# A nanobody against a bacterial DUF4258 protein

The starting design was a nanobody that lay against a bacterial DUF4258 domain-containing protein, using its framework as well as CDR2 and CDR3. Nothing was measured in the laboratory; every structure and every effect on binding was a model's prediction.

Target: MQYFFSEHVFRRMAERSFSPNTIKEVIQNGKTIKEYPDDTPYPSRLILGYDGNRPIHVVSAYDQDDDMEYIITVYEPDTQLWTSDFTKRRN

Starting nanobody: EVQLLESGGGEVQPGGSLRLSCAASGFTVSDYTMSWYRQAPGKQREWVSIIFESGSIFYAESVKGRFTISRDNAKNTLYLQMSSLRAEDTAVYYCARHDYSGYYRPRGLRTYWGQGTLVTVKP

In silico complex, binder last:
């Protein structure tokens, strides 16, 4: 699998907020918690993973023709906005 | 038609230097996000360096400080200047154009690849 990081994600990595290896581990071993089927040209998904105890959300889209994962955004989920397991938005 | 033609690969001693070129046709290099990837024997293709339409440049940690990406709009060519080469830099190097700009993904997610050029760093 090949990876493309958006300019936003590169800026976050340059700030040392996230490492490329951590993001790749989330893509490979994380839990898909939401899908965005209306995203074009490829449906995207929200994936939960961890760096140690640190929760990480990754939004990505997969191009099966080139075996390319496009990493659109990455962030640490806010505990005020997400349930304690980080899989659902709070109300 | 989009074409990407890499050149400049070859054999080099450890600590040596090479400059890779990617001659583009069918588009202007400065209008697109352009990158270098590499694939070592038995490994998956991995990202090396990228230059965005904005001019922002990023490098994989393993090559930072040793490799320099650049473009020459007059020659419509992307370059990778490689220095302080190591055995682990041995790979086929690919030029790529990405149809992905700025913060928006909905205008297409497509990568166009060159044929690759082999770089061999002798043990």
């Amino acid at each position: 699998m090949q990876y493309f990081f958006s300019e936003h994600v590169f800026r976050r990595m340059a700030e040392r907020s996230f490492s490329p290896n951590t993001i790749k581990e989330v893509i490979q071993n994380g839990k898909t918690i939401k899908e965005y089927p209306d995203d074009t040209p490829y449906p995207s998904r929200l994936i939960l993973g961890y760096d140690g105890n640190r929760p990480i959300h990754v939004v990505s889209a997969y191009d099966q023709d080139d075996d390319m994962e496009y990493i659109i955004t990455v962030y640490e989920p806010d505990t005020q906005l997400w349930t304690s397991d980080f899989t659902k938005r709070r109300n | 038609e989009v074409q990407l033609l890499e050149s400049g690969g070859g054999e080099v001693q450890p600590g040596g230097s090479l400059r890779l070129s990617c001659a583009a046709s069918g588009f202007t290099v400065s209008d697109y996000t352009m990158s270098w990837y590499r694939q070592a024997p038995g490994k998956q293709r991995e990202w090396v360096s990228i230059i965005f339409e904005s001019g922002s440049i990023f490098y994989a940690e393993s090559v930072k400080g040793r490799f320099t990406i650049s473009r020459d709009n007059a020659k419509n060519t992307l370059y990778l200047q490689m220095s302080s080469l190591r055995a682990e830099d041995t790979a086929v190097y690919y030029c790529a154009r990405h149809d992905y700009s700025g913060y928006y993904r909905p205008r297409g997610l497509r990568t166009y690849w060159g044929q690759g050029t082999l770089v061999t760093v002798k043990p």

Numbering is sequential along each chain and follows no antibody scheme, and residues are the binder's unless marked as the target's.

CDR2 faced a helix, with I50, F52 and F58 around target F10, and S54 and S56 hydrogen-bonded to target E7. In CDR3, H98 and Y100 covered target F4, R105 paired with target D39, and L109 rested against target P41, Y42 and Y70. Framework residues Y37, Q44 and R45 held the target's N-terminus.

## CDR3 along the target loop

The first candidate, Y103G+L109R, showed about the same predicted affinity as the start, which was kept. Y103 had only grazed target H8, so glycine gave up little. Arginine at 109 still lay against target Y42, though without the leucine's packing on target P41 and Y70.

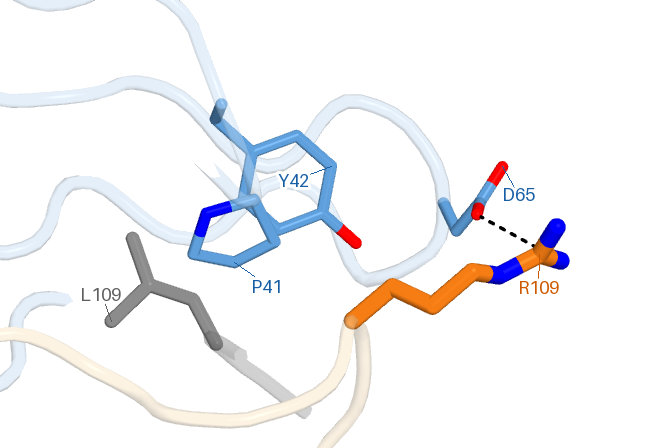
L109R near target P41, Y42 and D65, with the old side chain overlaid in gray, the new one in orange and target residues in blue. Only one of the repeated predictions is pictured each time, with dashes for its possible hydrogen bonds; the text counts only contacts that most of the models share.

With Y104S+P106A, the modelled complex was more stable, and this became the best design so far. Position 104 had no lasting contact before or after. P106 had just reached target T40, whereas alanine brushed a wider patch including target Y42, S44, A61 and I72. Nearby, R107 gained a salt bridge to target D39, and G108 a backbone hydrogen bond to target T40. Removing the rigid proline may have let the loop settle, although neither replacement was tried alone.

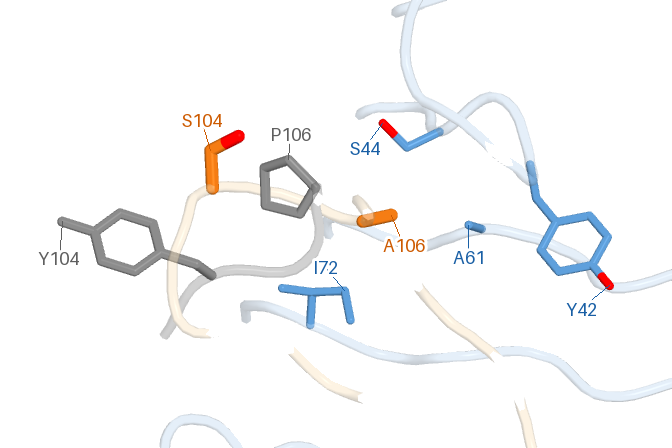
Y104S+P106A with target Y42, S44, A61 and I72.

## CDR2 on the helix

I judged S56Y+F58W a heavy loser for predicted binding. Tyrosine traded the serine's hydrogen bonds to target E7 and R11 for packing. Tryptophan kept target F10 and reached target P20, but I50 came off target F10. The larger rings may have crowded this face.

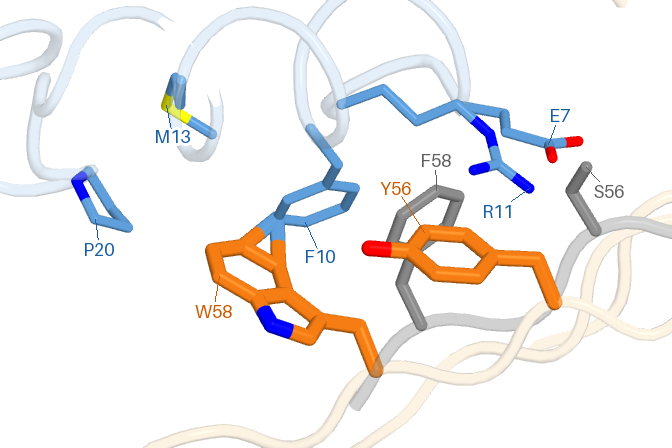
S56Y+F58W beside target E7, F10, R11 and P20.

The computed verdict on F52T+F58L was much worse binding. F52 had spanned target S6, E7 and F10, and F58 had also leaned on target F10. The variant could not be placed reliably, so lost aromatic packing was only a plausible explanation.

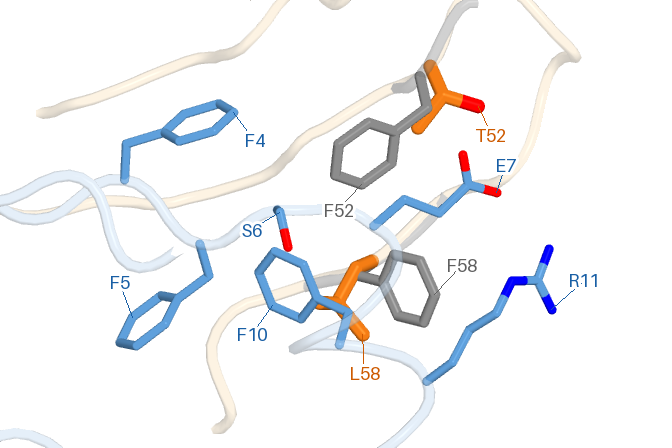
F52T+F58L laid onto the earlier pose, near target S6, E7 and F10.

## CDR3 between target D39 and Y70

R110W+T111V appeared to have far lower predicted affinity than the best design so far. Tryptophan, like the arginine, only skimmed the target. Valine has threonine's shape without its hydroxyl, and the hydrogen bond to target Y70 gave way to packing. The loop's new links to target D39 and T40 also disappeared.

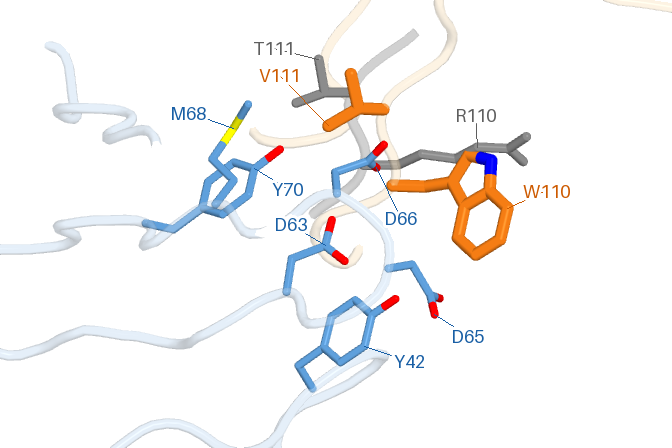
R110W+T111V with target Y42, M68 and Y70.

After A106D+R110N, the binder showed a loss in predicted affinity. Position 110 stayed marginal, but aspartate left the patch that alanine had brushed, and R107 lost its salt bridge. An acid may have been unwelcome so near target D39.

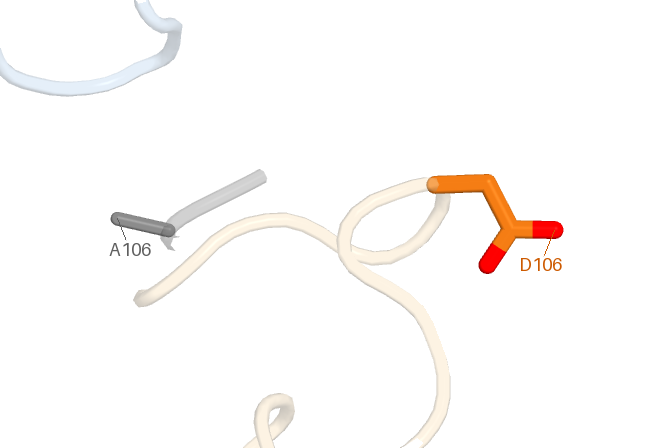
A106D, with no target residue close enough to be drawn.

Once the binder acquired R107Y+R110Q, the modelled complex was less stable. Glutamine remained peripheral, while tyrosine, lacking the charge to pair with target D39, merely grazed target T40. The backbone bond from G108 to target T40 went too.

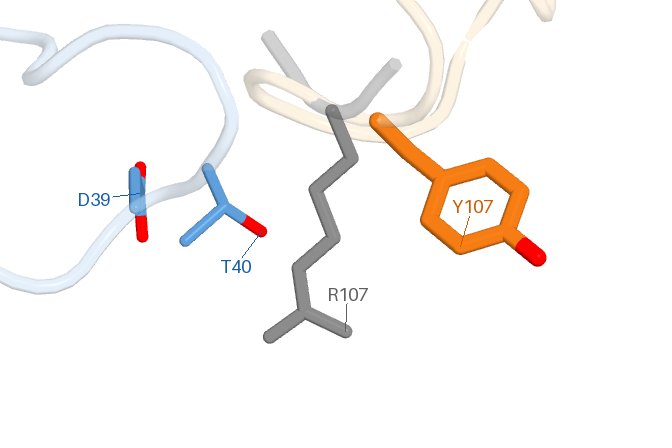
R107Y beside target D39 and T40.

## The CDR2 serines and CDR3 positions 108 to 110

I counted S56G+F58T as a large loser for computed binding. Glycine could not supply the serine's hydrogen bonds to target E7 and R11. Threonine still touched target F10, but I50 lost target F4 and F10, suggesting that the whole patch had loosened.

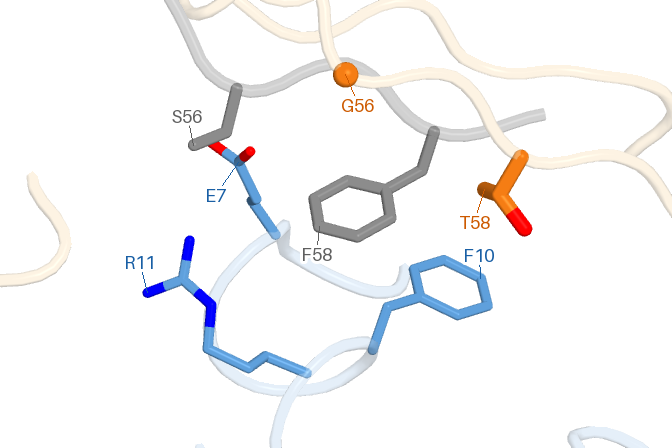
S56G+F58T with target E7, F10 and R11.

For S54N+L109W, the predicted verdict was greatly worsened binding. S54 had hydrogen-bonded to target E7, and L109 had nestled against target Y42, Y70 and I72. Either larger side chain might have fitted poorly, but there was no dependable pose to examine.

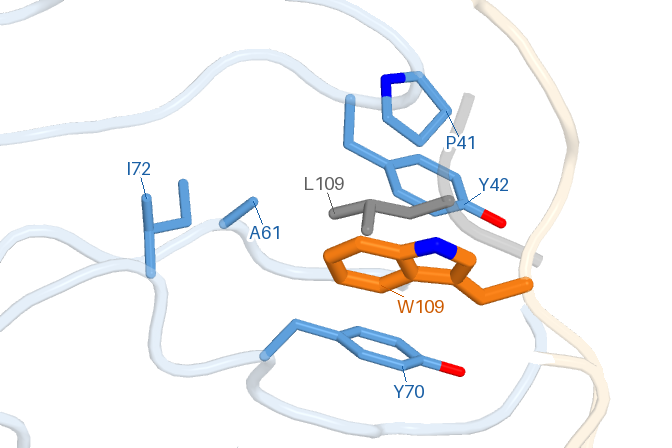
L109W among target P41, Y42, Y70 and I72.

G108K+R110K came out higher in predicted affinity and became the best design so far. Neither lysine gripped the target: K108 had no steady contact, and K110 only brushed target Y70, as arginine had. The backbone bond from 108 to target T40 was lost, but the backbones of R105 and R107 now bonded to that residue, and R107 packed against target I72. I suspected the benefit lay in this rearrangement of the loop.

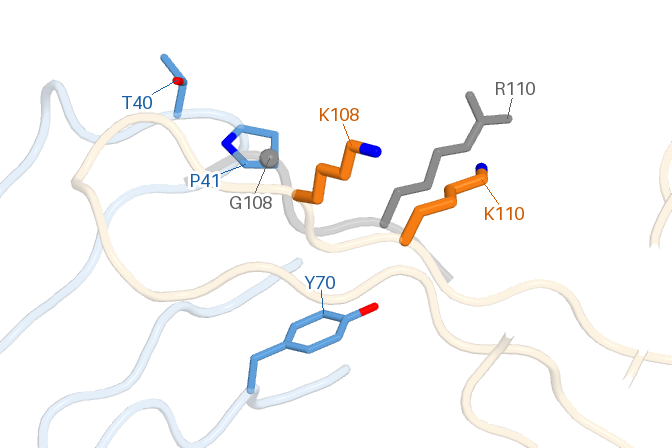
G108K+R110K with target T40, P41 and Y70.

## F52 and the end of CDR3

After F52S+L109I, predicted affinity fell steeply. Isoleucine preserved the leucine's contacts with target P41, Y42 and Y70. Serine hydrogen-bonded to target E7 but gave up the ring's packing on target S6 and F10, while E53 came close to the like-charged target E7. The CDR2 change seemed the likelier cause, though it was not isolated.

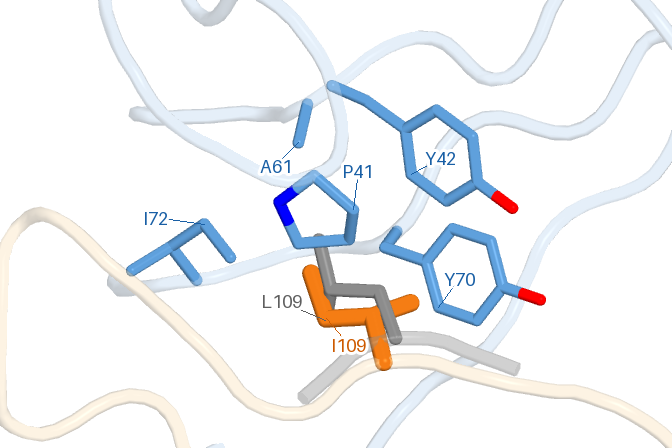
L109I against target P41, Y42 and Y70.

With F52P+K110V, the complex was predicted to be far less stable, and no trustworthy pose emerged. K110 had made little contact, so suspicion fell on the proline, which removed the ring from the target helix and may have distorted CDR2.

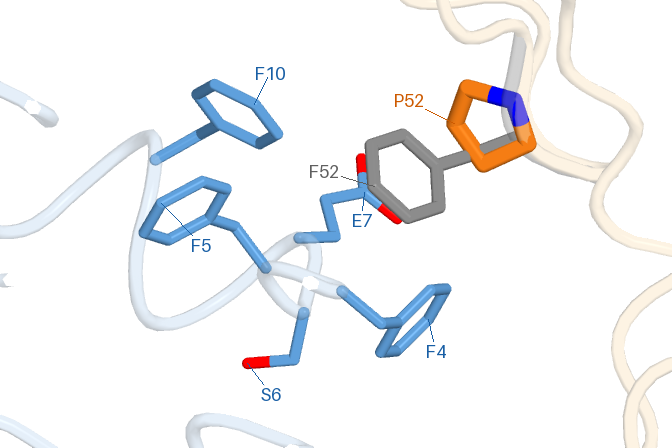
F52P laid onto the earlier pose, near target S6, E7 and F10.

I rated F52L+T111S a severe loser for modelled binding. Leucine kept hydrophobicity where F52 had covered the helix, and serine kept a hydroxyl where T111 had bonded to target Y70 and leaned on target M68. Even so, the variant found no reliable placement, hinting that shape mattered at one or both sites.

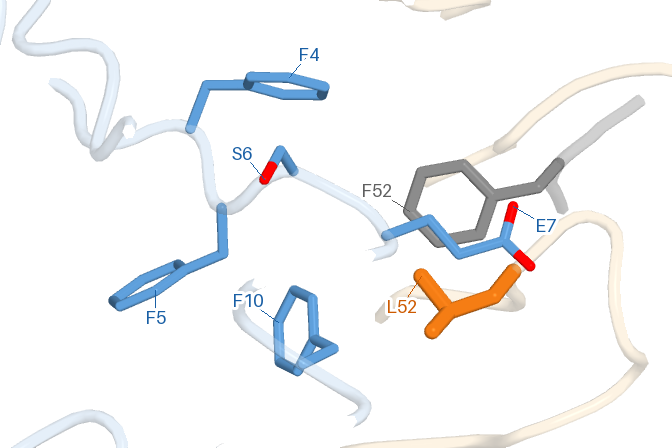
F52L near target S6, E7 and F10.

## R107 and the target loop

The computed verdict on R107G+L109R was much weaker binding. Arginine at 109 retained the leucine's partners and added target I72. Glycine, however, surrendered R107's salt bridge to target D39, backbone bond to target T40 and packing on target I72. Since L109R had been tolerated in an earlier pairing, position 107 was the stronger suspect.

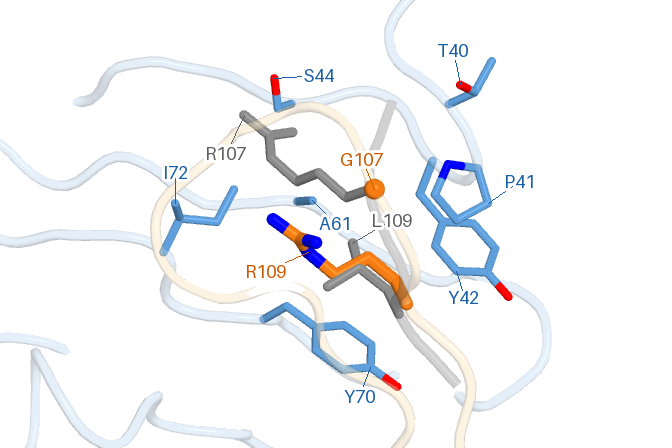
R107G+L109R with target T40, P41, Y42, Y70 and I72.

R107G+L109F appeared lower in predicted affinity than the best design so far. Glycine lost the same contacts, while phenylalanine packed against target P41, Y42, Y70 and I72 and added a backbone hydrogen bond with target Y42. The loss was milder than with arginine at 109, so alongside G107 this patch seemed to prefer a hydrophobic ring.

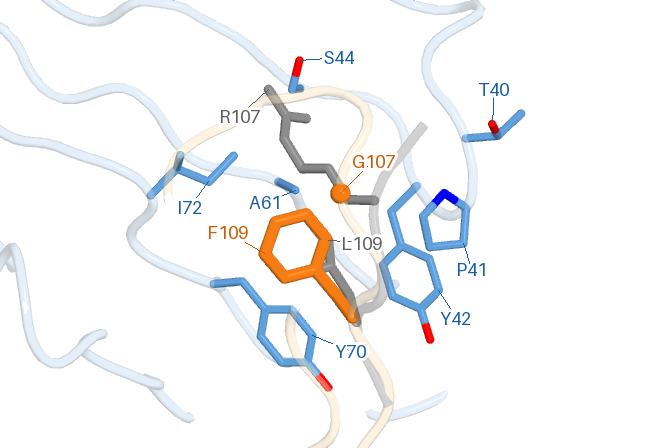
R107G+L109F with target T40, P41, Y42, Y70 and I72.

After S56Y+R107K, the binder showed a large loss in expected affinity. Tyrosine again exchanged hydrogen bonds to target E7 and R11 for packing. Lysine kept the positive charge yet only skimmed target T40 and P41, reproducing neither the arginine's salt bridge nor its backbone bond.

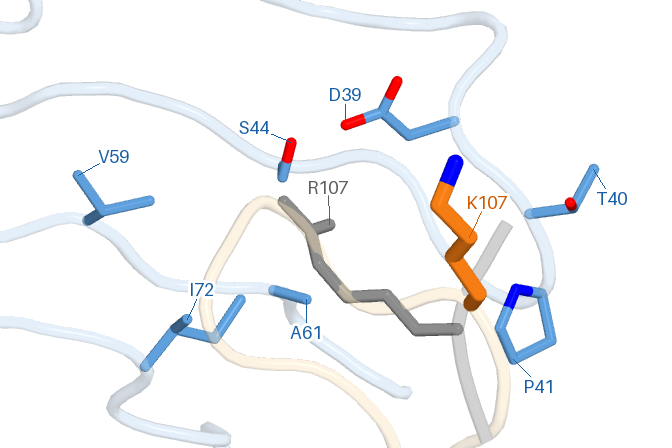
R107K near target D39, T40, P41 and I72.

## The whole interface

The best design overall carried Y104S+P106A+G108K+R110K. It was predicted to bind far better than the start, with a confidently modelled interface.

Final nanobody: EVQLLESGGGEVQPGGSLRLSCAASGFTVSDYTMSWYRQAPGKQREWVSIIFESGSIFYAESVKGRFTISRDNAKNTLYLQMSSLRAEDTAVYYCARHDYSGYSRARKLKTYWGQGTLVTVKP

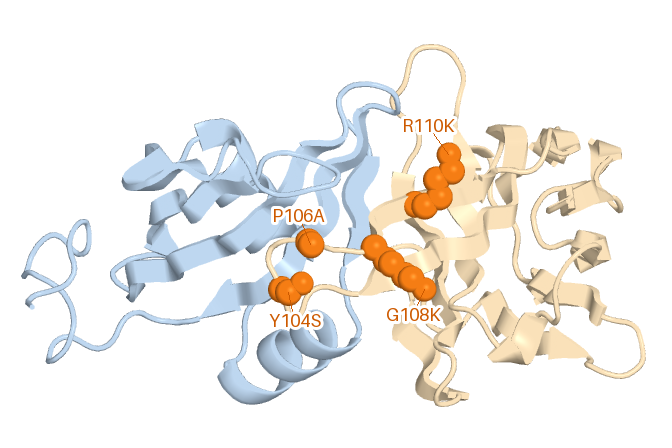
The final complex, with the target pale blue, the binder pale orange and the side chains changed from the start as orange spheres.

At the target helix, the predictions favored phenylalanines at 52 and 58 against target F10, and small hydrogen-bonding serines at 54 and 56 for target E7, with S56 also reaching target R11. Every candidate that disturbed these positions fared far worse, although replacements always came in pairs. The framework contacts, and those of H98 and Y100 with target F4, were present at both start and finish, but those residues were never varied.

In CDR3, the predictions favored arginines at 105 and 107 to pair with target D39 and bond to the backbone of target T40, a moderate hydrophobe such as leucine at 109, and threonine at 111 against target M68 and Y70. They argued against an acid at 106, tyrosine or glycine at 56, and giving up F52 or R107 even for a similar residue. The predicted gains came from loop positions with little side-chain contact of their own, where serine at 104, alanine at 106 and lysines at 108 and 110 together seemed to help their neighbors reach the target.